# Reading a Nanobody Interface Through Its Mutants

The target is a glyoxalase/fosfomycin resistance/dioxygenase domain-containing protein from Actinomycetes.

Target sequence: MAGTISTYVTFNGYTAEVLKHWQEVFGGELNLLTYADTKMEGMPFEPPADALAHGVLTLPGGLISGGDSMDGEYPIRDTAYSMLYNAESVEDARERIATMVAAGGEETMKFETAPWGGSYGQVFDKYGVMWSFSAM

Starting nanobody, numbered sequentially rather than by an antibody scheme: EVQLLESGGGEVQPGGSLRLSCAASGFTFSNSLMSWYRQAPGKQREWVSHITPRGSTSYAESVKGRFTISRDNAKNTLYLQMSSLRAEDTAVYYCARVKLRNFNVSIVWGQGTLVTVKP

Computed backbone of the complex, before any changes:
């Protein structure tokens, strides 16, 4: 069986909130495990009740995982990394873009025909995460 | 370099009040989980209270209603207001910063400040 690669995201105490937003935009199954849910004996600190140890948003085509940081906010905008959604169709992409923008996102590149023949656009979601949208 | 400097400890009568401070430097204070712990002679260090980056507070049952944690992000300072103090509150109180990411946990401790509640 082949290994897989997926994105792991870390937000400063609000990762579950971000993953729930992405579930609203893309659908899929969301599974959240807090540090409190792990019931780990011998934790070197008292975890906040809602601190996310591990969350997974699962789509038919892949997954995104994440957990909380309690020691700093990492850069969200202007990084070498961004998210890419490869949509099933132009209509699928437009629906996801519309949902993200309605929730407070900012469309920064209009979704339209690209030089390579497909359609492409860019949206920053309400948390500042850059999403590229591509459809053939 | 992360530094945590506690102050405000001392001797106090039962029923009295003290305010502990922890001056923090070397990290982004406002984005950090900050905690108070205490250690009585011959006992294990125990959690007292914490305040999350988002401002949520929690307390150990033994201090609930008597102690209040707060932070001043402009001054990079953590506070613990203690009232209705009891003999069993006698301990060294430690400011702590928890570094947490992806199950990787480490704690930076201050040097501690002694609180003595006279019997």
């Amino acid at each position: 069986m082949a290994g897989t690669i997926s994105t792991y995201v870390t937000f400063n105490g609000y990762t579950a909130e971000v993953l729930k937003h992405w579930q609203e935009v893309f659908g899929g199954e969301l599974n959240l495990l807090t540090y409190a849910d792990t019931k780990m004996e011998g934790m070197p600190f008292e975890p906040p009740a809602d601190a996310l140890a591990h969350g997974v948003l699962t789509l038919p085509g892949g997954l995104i995982s994440g957990g909380d940081s309690m020691d700093g906010e990492y850069p969200i905008r202007d990084t070498a990394y961004s998210m890419l959604y490869n949509a099933e169709s132009v209509e699928d992409a437009r629906e996801r873009i519309a949902t993200m923008v309605a929730a407070g996102g900012e469309e920064t590149m209009k979704f339209e025909t690209a030089p390579w023949g497909g359609s492409y656009g860019q949206v920053f979601d309400k948390y500042g995460v850059m999403w590229s949208f591509s459809a053939m | 370099e992360v530094q945590l400097l506690e102050s405000g400890g001392g001797e106090v009568q039962p029923g009295g009040s003290l305010r502990l401070s922890c001056a923090a430097s070397g990290f982004t204070f406002s984005n950090s989980l900050m905690s108070w712990y205490r250690q009585a002679p011959g006992k294990q260090r125990e959690w007292v209270s914490h305040i999350t980056p988002r401002g949520s507070t929690s307390y150990a049952e033994s201090v609930k209603g008597r102690f209040t944690i707060s932070r001043d992000n402009a001054k990079n300072t953590l506070y613990l207001q203690m009232s209705s103090l009891r003999a069993e509150d006698t301990a060294v109180y430690y400011c702590a910063r928890v570094k947490l990411r992806n199950f990787n946990v480490s704690i930076v401790w201050g040097q501690g400040t002694l609180v003595t509640v006279k019997p």

All structures and outcomes here are predictions from a model, and none has been checked by measurement.

## 1. V98Y

Binder V98, in CDR3, rests against target F45. What happens when V98Y offers that ring an aromatic partner?

Prediction: The mutant ranks lower than the starting design, which remains the current lead. The model cannot place it reliably on the target, possibly because tyrosine needs more room than the site allows.

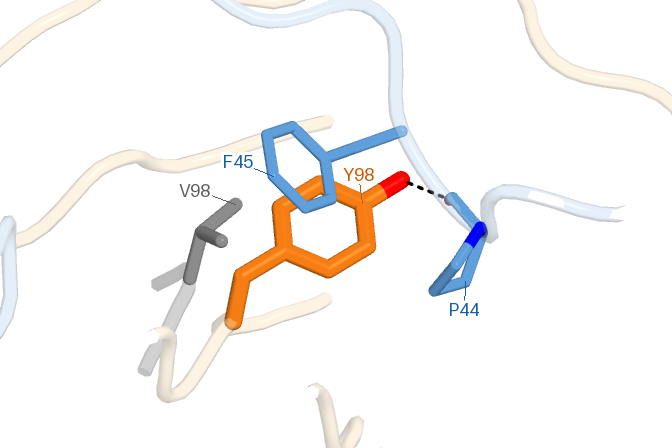
V98Y is shown with the old side chain in gray, the new one in orange, and target P44 and F45 in blue. Each close-up shows one of several predicted models, with close polar atoms joined by dashes; the text follows the consensus of the predictions, so the two can differ.

## 2. L33I and V105W

In the binder's CDR1, L33 touches target F45, P48 and M70, with a backbone hydrogen bond to M70. V105, in CDR3, meets target P44 and F45. How do L33I and V105W fare together?

Prediction: The pair scores below the current lead, and its position on the target is uncertain. Earlier branching at 33 or added bulk at 105 could spoil the fit, even though both side chains stay hydrophobic.

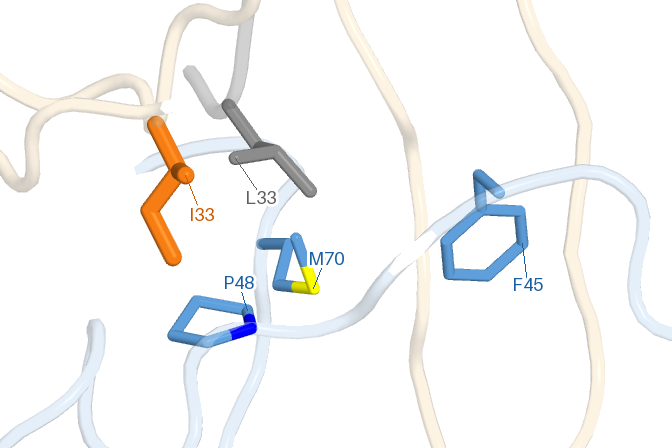
L33I appears beside target F45, P48 and M70.

## 3. S32D and P53N

Binder S32, in CDR1, grazes target M70 and D71, while P53, in CDR2, lies against target N12 and M70. What follows from S32D with P53N?

Prediction: This mutant is predicted to bind more weakly, and no dependable complex emerges. Aspartate might repel target D71, or losing proline might loosen CDR2.

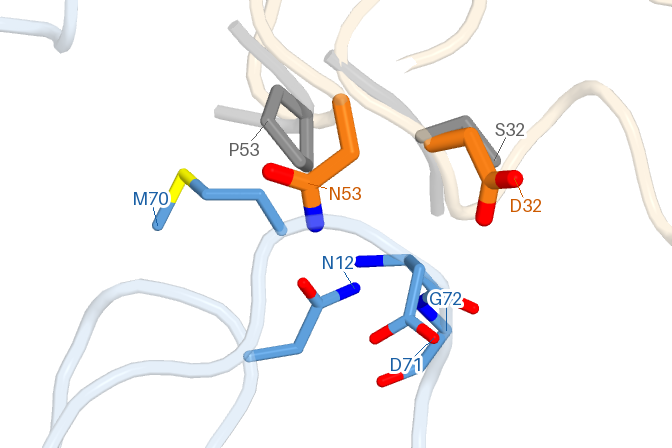
S32D and P53N are drawn with target N12, M70, D71 and G72.

## 4. L33W and L100W

Binder L33 and CDR3 residue L100 both touch target F45 and M70 and bond to the M70 backbone. L33 also reaches target P48, and L100 target Y35. What do L33W and L100W do here?

Prediction: They are inferior by the score. The new contacts cannot be read with confidence, but tryptophans may be too large to let the backbones meet around target M70.

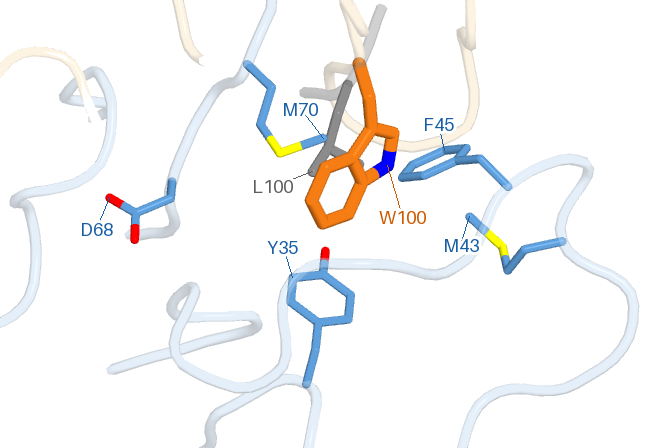
L100W sits among target Y35, M43, F45, D68 and M70.

## 5. R54G and I107V

Binder R54, in CDR2, leans on target Y14 and forms a salt bridge with target E17. I107, in CDR3, touches target P44 and F45. How does trimming both, with R54G and I107V, turn out?

Prediction: The mutant ranks lower, so the starting design is still the current lead. Its placement is unresolved. Glycine cannot keep the salt bridge, a plausible cost, though the shorter valine may also contribute.

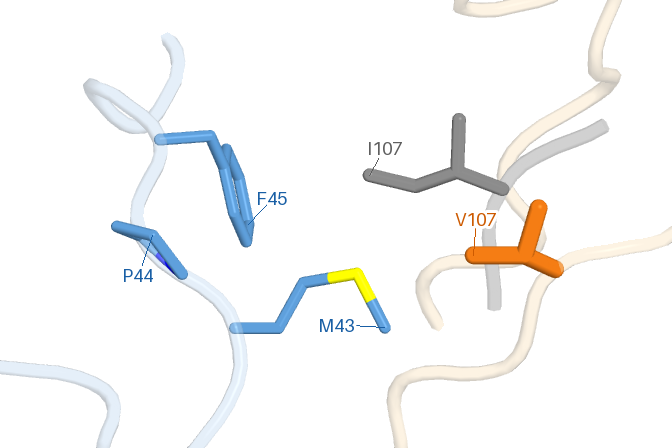
I107V is shown near target M43, P44 and F45.

## 6. N31K and F103P

Binder N31, in CDR1, touches target N12, G72 and E73, and its backbone bonds to N12 and G72. F103, in CDR3, contacts target Y35 and A53, with a backbone hydrogen bond to Y35. Where do N31K and F103P take the design?

Prediction: It scores above the current lead, and both replacements carry forward. K31 keeps the old contacts and adds a salt bridge to target E73 and a backbone bond to target D71. P103 only brushes target Y35.

Elsewhere, binder R97 gains a salt bridge to target D71, and binder R101 trades packing on target Y74 for contact with D71. Binder L100 leaves target F45. A positive charge probably suits this acidic loop, although this mutant alone cannot divide the credit.

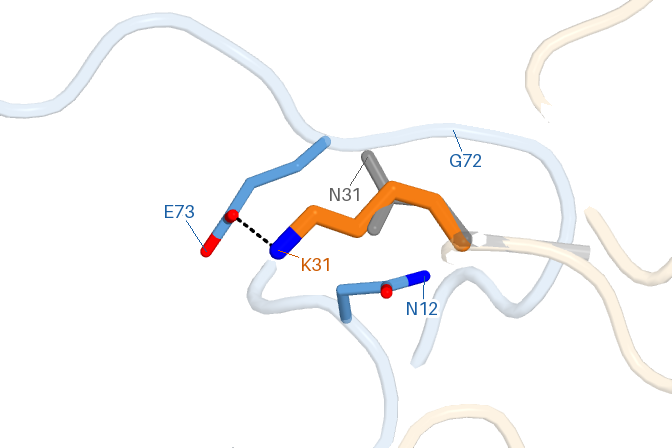
N31K is drawn beside target N12, G72 and E73.

## 7. S32N and L33Y

Binder S32 lightly touches target M70 and D71, and L33 lies against target F45, P48 and M70. What comes of S32N with L33Y?

Prediction: The mutant ranks far lower than the current lead, with no trustworthy placement. Isoleucine, tryptophan and tyrosine at 33 have all appeared in losing mutants, which suggests a site shaped for leucine, but each came with another replacement.

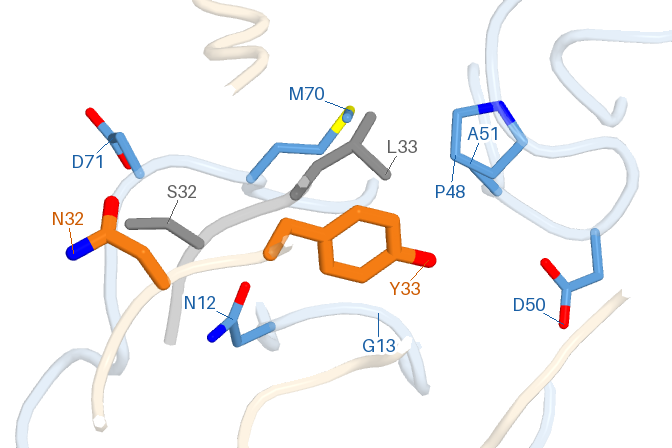
L33Y and S32N appear with target residues including N12, P48, M70 and D71.

## 8. K31M

Binder K31 touches target N12 and G72 and pairs with target E73. What if K31M keeps a long side chain but removes the charge?

Prediction: Binding is expected to be weaker, and lysine stays. M31 keeps the backbone bonds but loses the salt bridge and the packing against target N12. Binder R97 and R101 also lose bonds to target D71. Length alone seems a poor substitute for charge.

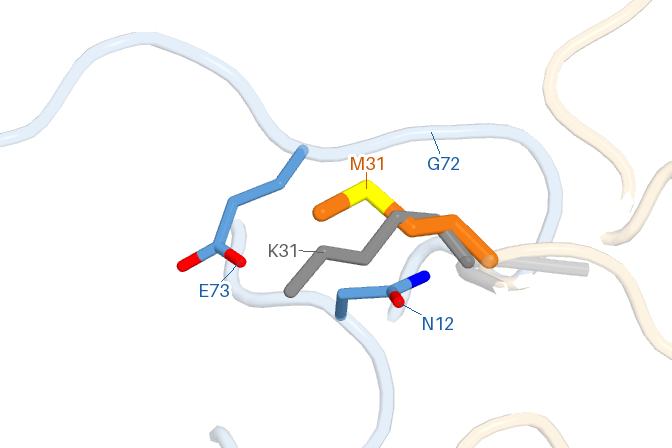
K31M is shown against target N12, G72 and E73.

## 9. R97N

Binder R97, at the base of CDR3, forms a salt bridge with target D71. How does the neutral replacement R97N compare?

Prediction: The mutant is superior by the score and becomes the current lead. N97 makes no lasting contact with the target, but binder K99 now forms a salt bridge with target D71. Lysine 99 may be the better-placed partner, so removing one bridge can make way for another.

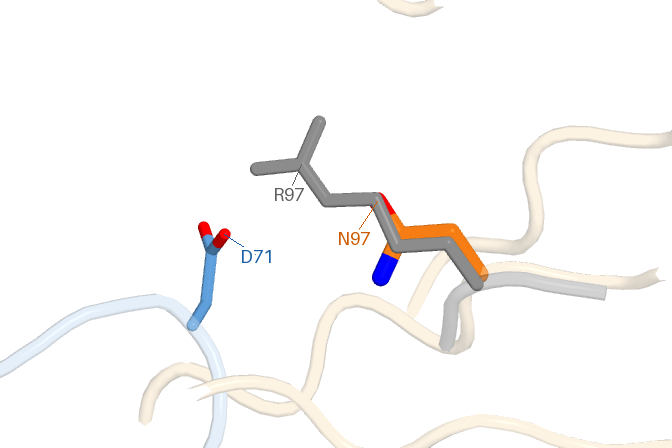
R97N is pictured with target D71.

## 10. G55D and T57I

Binder G55 and T57, in CDR2, have no persistent contact with the target. What effect do G55D and T57I have?

Prediction: The pair ranks higher and joins the current lead. Neither new residue steadily touches the target. Nearby, binder R54 gains contact with target G13, while binder I107 loses target P44. A shift in CDR2 is conceivable, but the contacts do not explain the gain.

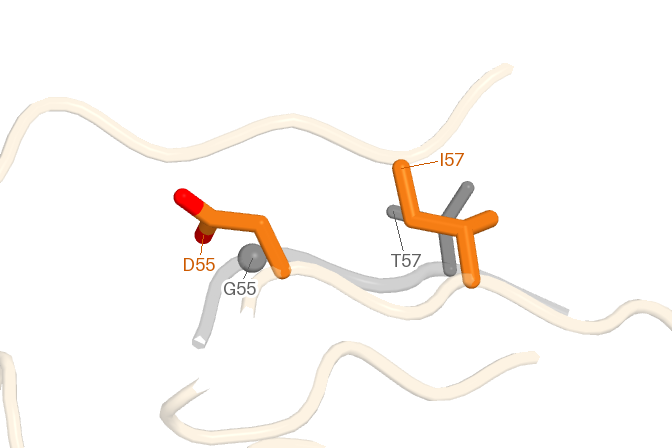
G55D and T57I are shown with no target residue close enough to draw.

## 11. H50M and R101K

Binder H50, in CDR2, touches target P48. R101, in CDR3, holds target D71 through packing, a salt bridge and a bond to its backbone, and also hydrogen-bonds to target Y74. What do H50M and R101K bring?

Prediction: This mutant scores below the current lead. M50 spreads across target E46, P47 and P48, but K101 keeps only the Y74 bond, and binder R54 leaves target G13. Lysine probably cannot reproduce the bonding of arginine's broad guanidinium group, though methionine may share the blame.

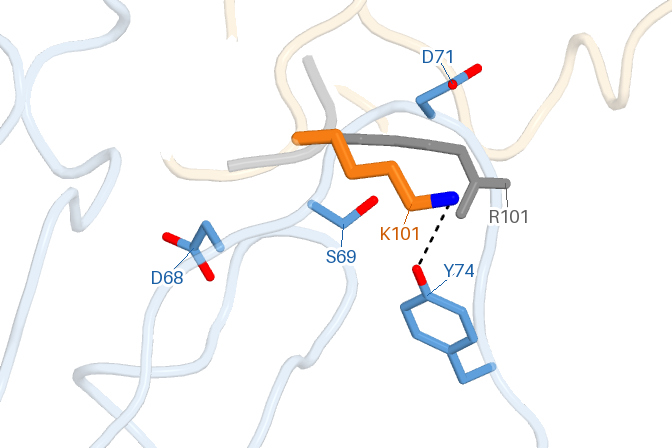
R101K appears with target D68, S69, D71 and Y74.

## 12. K31N

Binder K31 still touches target N12 and G72 and bridges to target E73. What happens when K31N restores the starting residue?

Prediction: The mutant is predicted to bind far more weakly. N31 retains the bond to target N12 and packing on G72, but loses the salt bridge, the N12 packing and the G72 backbone bond. Binder T52 and R54 also slip from target M70 and G13, respectively. This isolates the value of lysine in the current lead and, like K31M, points to its charge.

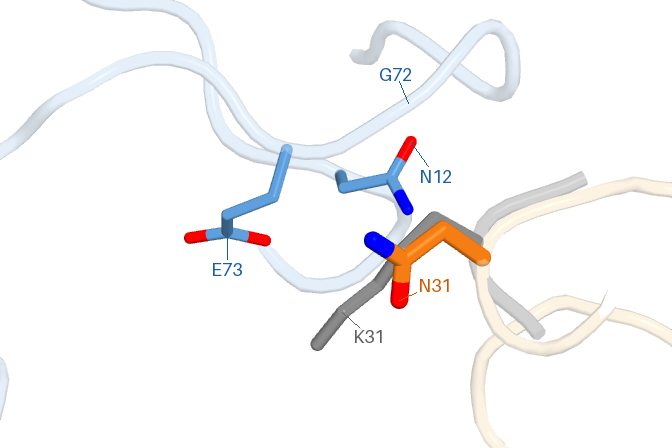
K31N is drawn near target N12, G72 and E73.

## 13. P53I and R101Y

Binder P53 rests on target N12 and M70, while R101 bonds to target D71 and Y74. How does the design respond to P53I with R101Y?

Prediction: It scores far below the current lead, and the model settles on no reliable arrangement. Tyrosine cannot form the salt bridge and isoleucine may reshape CDR2, so either could be responsible.

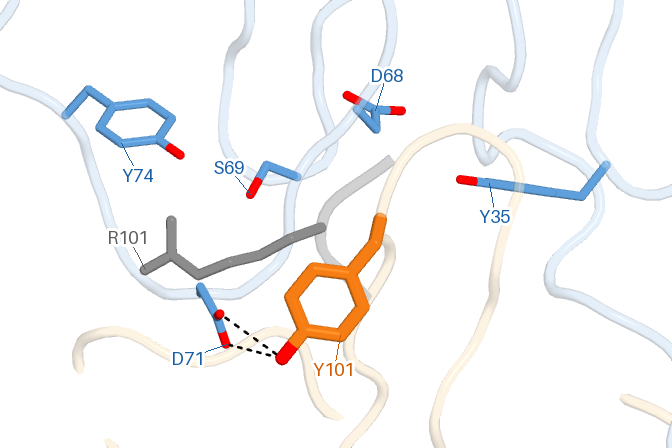
R101Y is shown among target Y35, D68, S69, D71 and Y74.

## 14. K31R and V105P

Binder K31 pairs with target E73, and V105 lies on target P44 and F45. What is the result of K31R with V105P?

Prediction: The mutant is far inferior by the score, and its contacts are uncertain. Arginine keeps the charge but may fit differently, while proline may distort CDR3. A positive residue at 31 is evidently no guarantee.

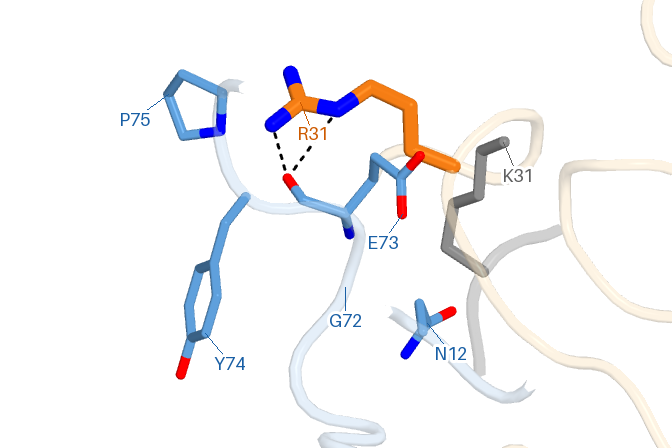
K31R appears beside target N12, G72, E73, Y74 and P75.

## 15. R101G

Binder R101 engages target D71 and Y74. What does removing its side chain with R101G do?

Prediction: The mutant ranks far lower. G101 has no stable target contact, and the losses spread: binder Y37 loses its bond to the target E46 backbone, binder N102 its bond to target Y35, and binder R54 its contact with target G13. Arginine likely anchors CDR3 and helps seat the whole nanobody.

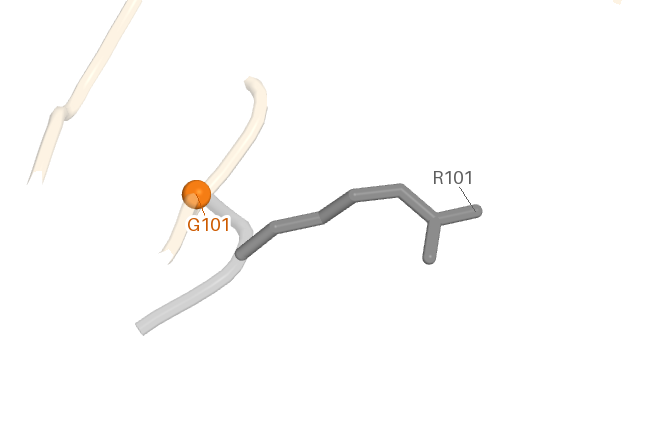
R101G is shown with the old binder laid onto the new pose and no target residue near enough to draw.

## 16. P53I

Binder P53 touches target N12 and M70. How does P53I fare on its own?

Prediction: It is predicted to bind much more weakly than the current lead, and no convincing complex forms. This replacement is thus enough for a large loss by itself. Proline's compact, rigid ring probably shapes the CDR2 turn, which also fits the earlier mutant containing P53N.

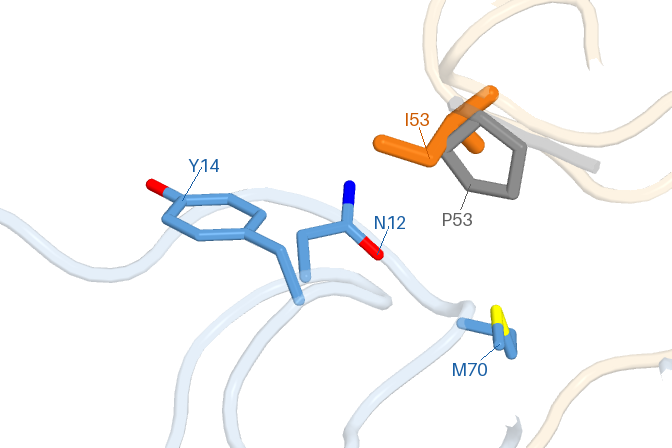
P53I is drawn with target N12, Y14 and M70.

## What the predictions favor

The best design is mutant 10, carrying N31K, G55D, T57I, R97N and F103P. It ranks far higher than the start, and its interface is modelled with confidence.

Final sequence: EVQLLESGGGEVQPGGSLRLSCAASGFTFSKSLMSWYRQAPGKQREWVSHITPRDSISYAESVKGRFTISRDNAKNTLYLQMSSLRAEDTAVYYCANVKLRNPNVSIVWGQGTLVTVKP

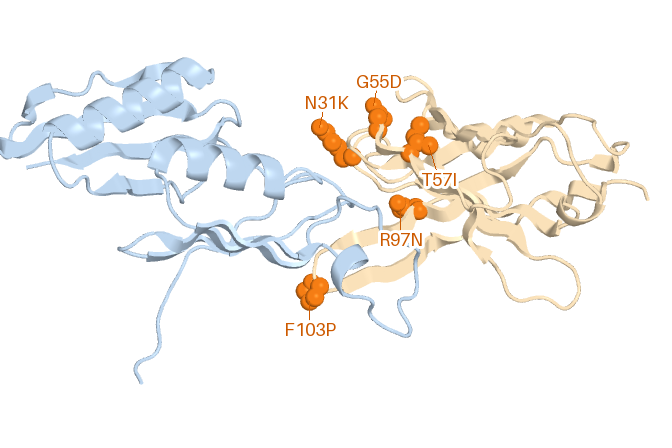
The whole final complex shows the target in pale blue, the binder in pale orange, and side chains that differ from the start as orange spheres.

The predictions favor well-placed positive charges facing the target's acidic loop: binder lysine 31 at target E73, and binder arginine 101 and lysine 99 at target D71. Placement seems to matter more than total charge, since neutral asparagine is preferred to arginine at 97. Binder R54 adds a salt bridge to target E17, and binder N102, never replaced, hydrogen-bonds to target Y8, Y35, A53 and D68.

Across target P44, F45, P48 and M70, they favor keeping the binder's modest hydrophobic side chains: leucine at 33 and 100, valine at 98 and 105, and proline at 53.

The clearest things to avoid are neutralizing binder K31, stripping the side chain from R101, and exchanging P53 for isoleucine. Aromatic bulk on the hydrophobic patch also looks unfavorable, a lesson isolated at binder position 98 and only suggested by paired replacements at 33, 100 and 105.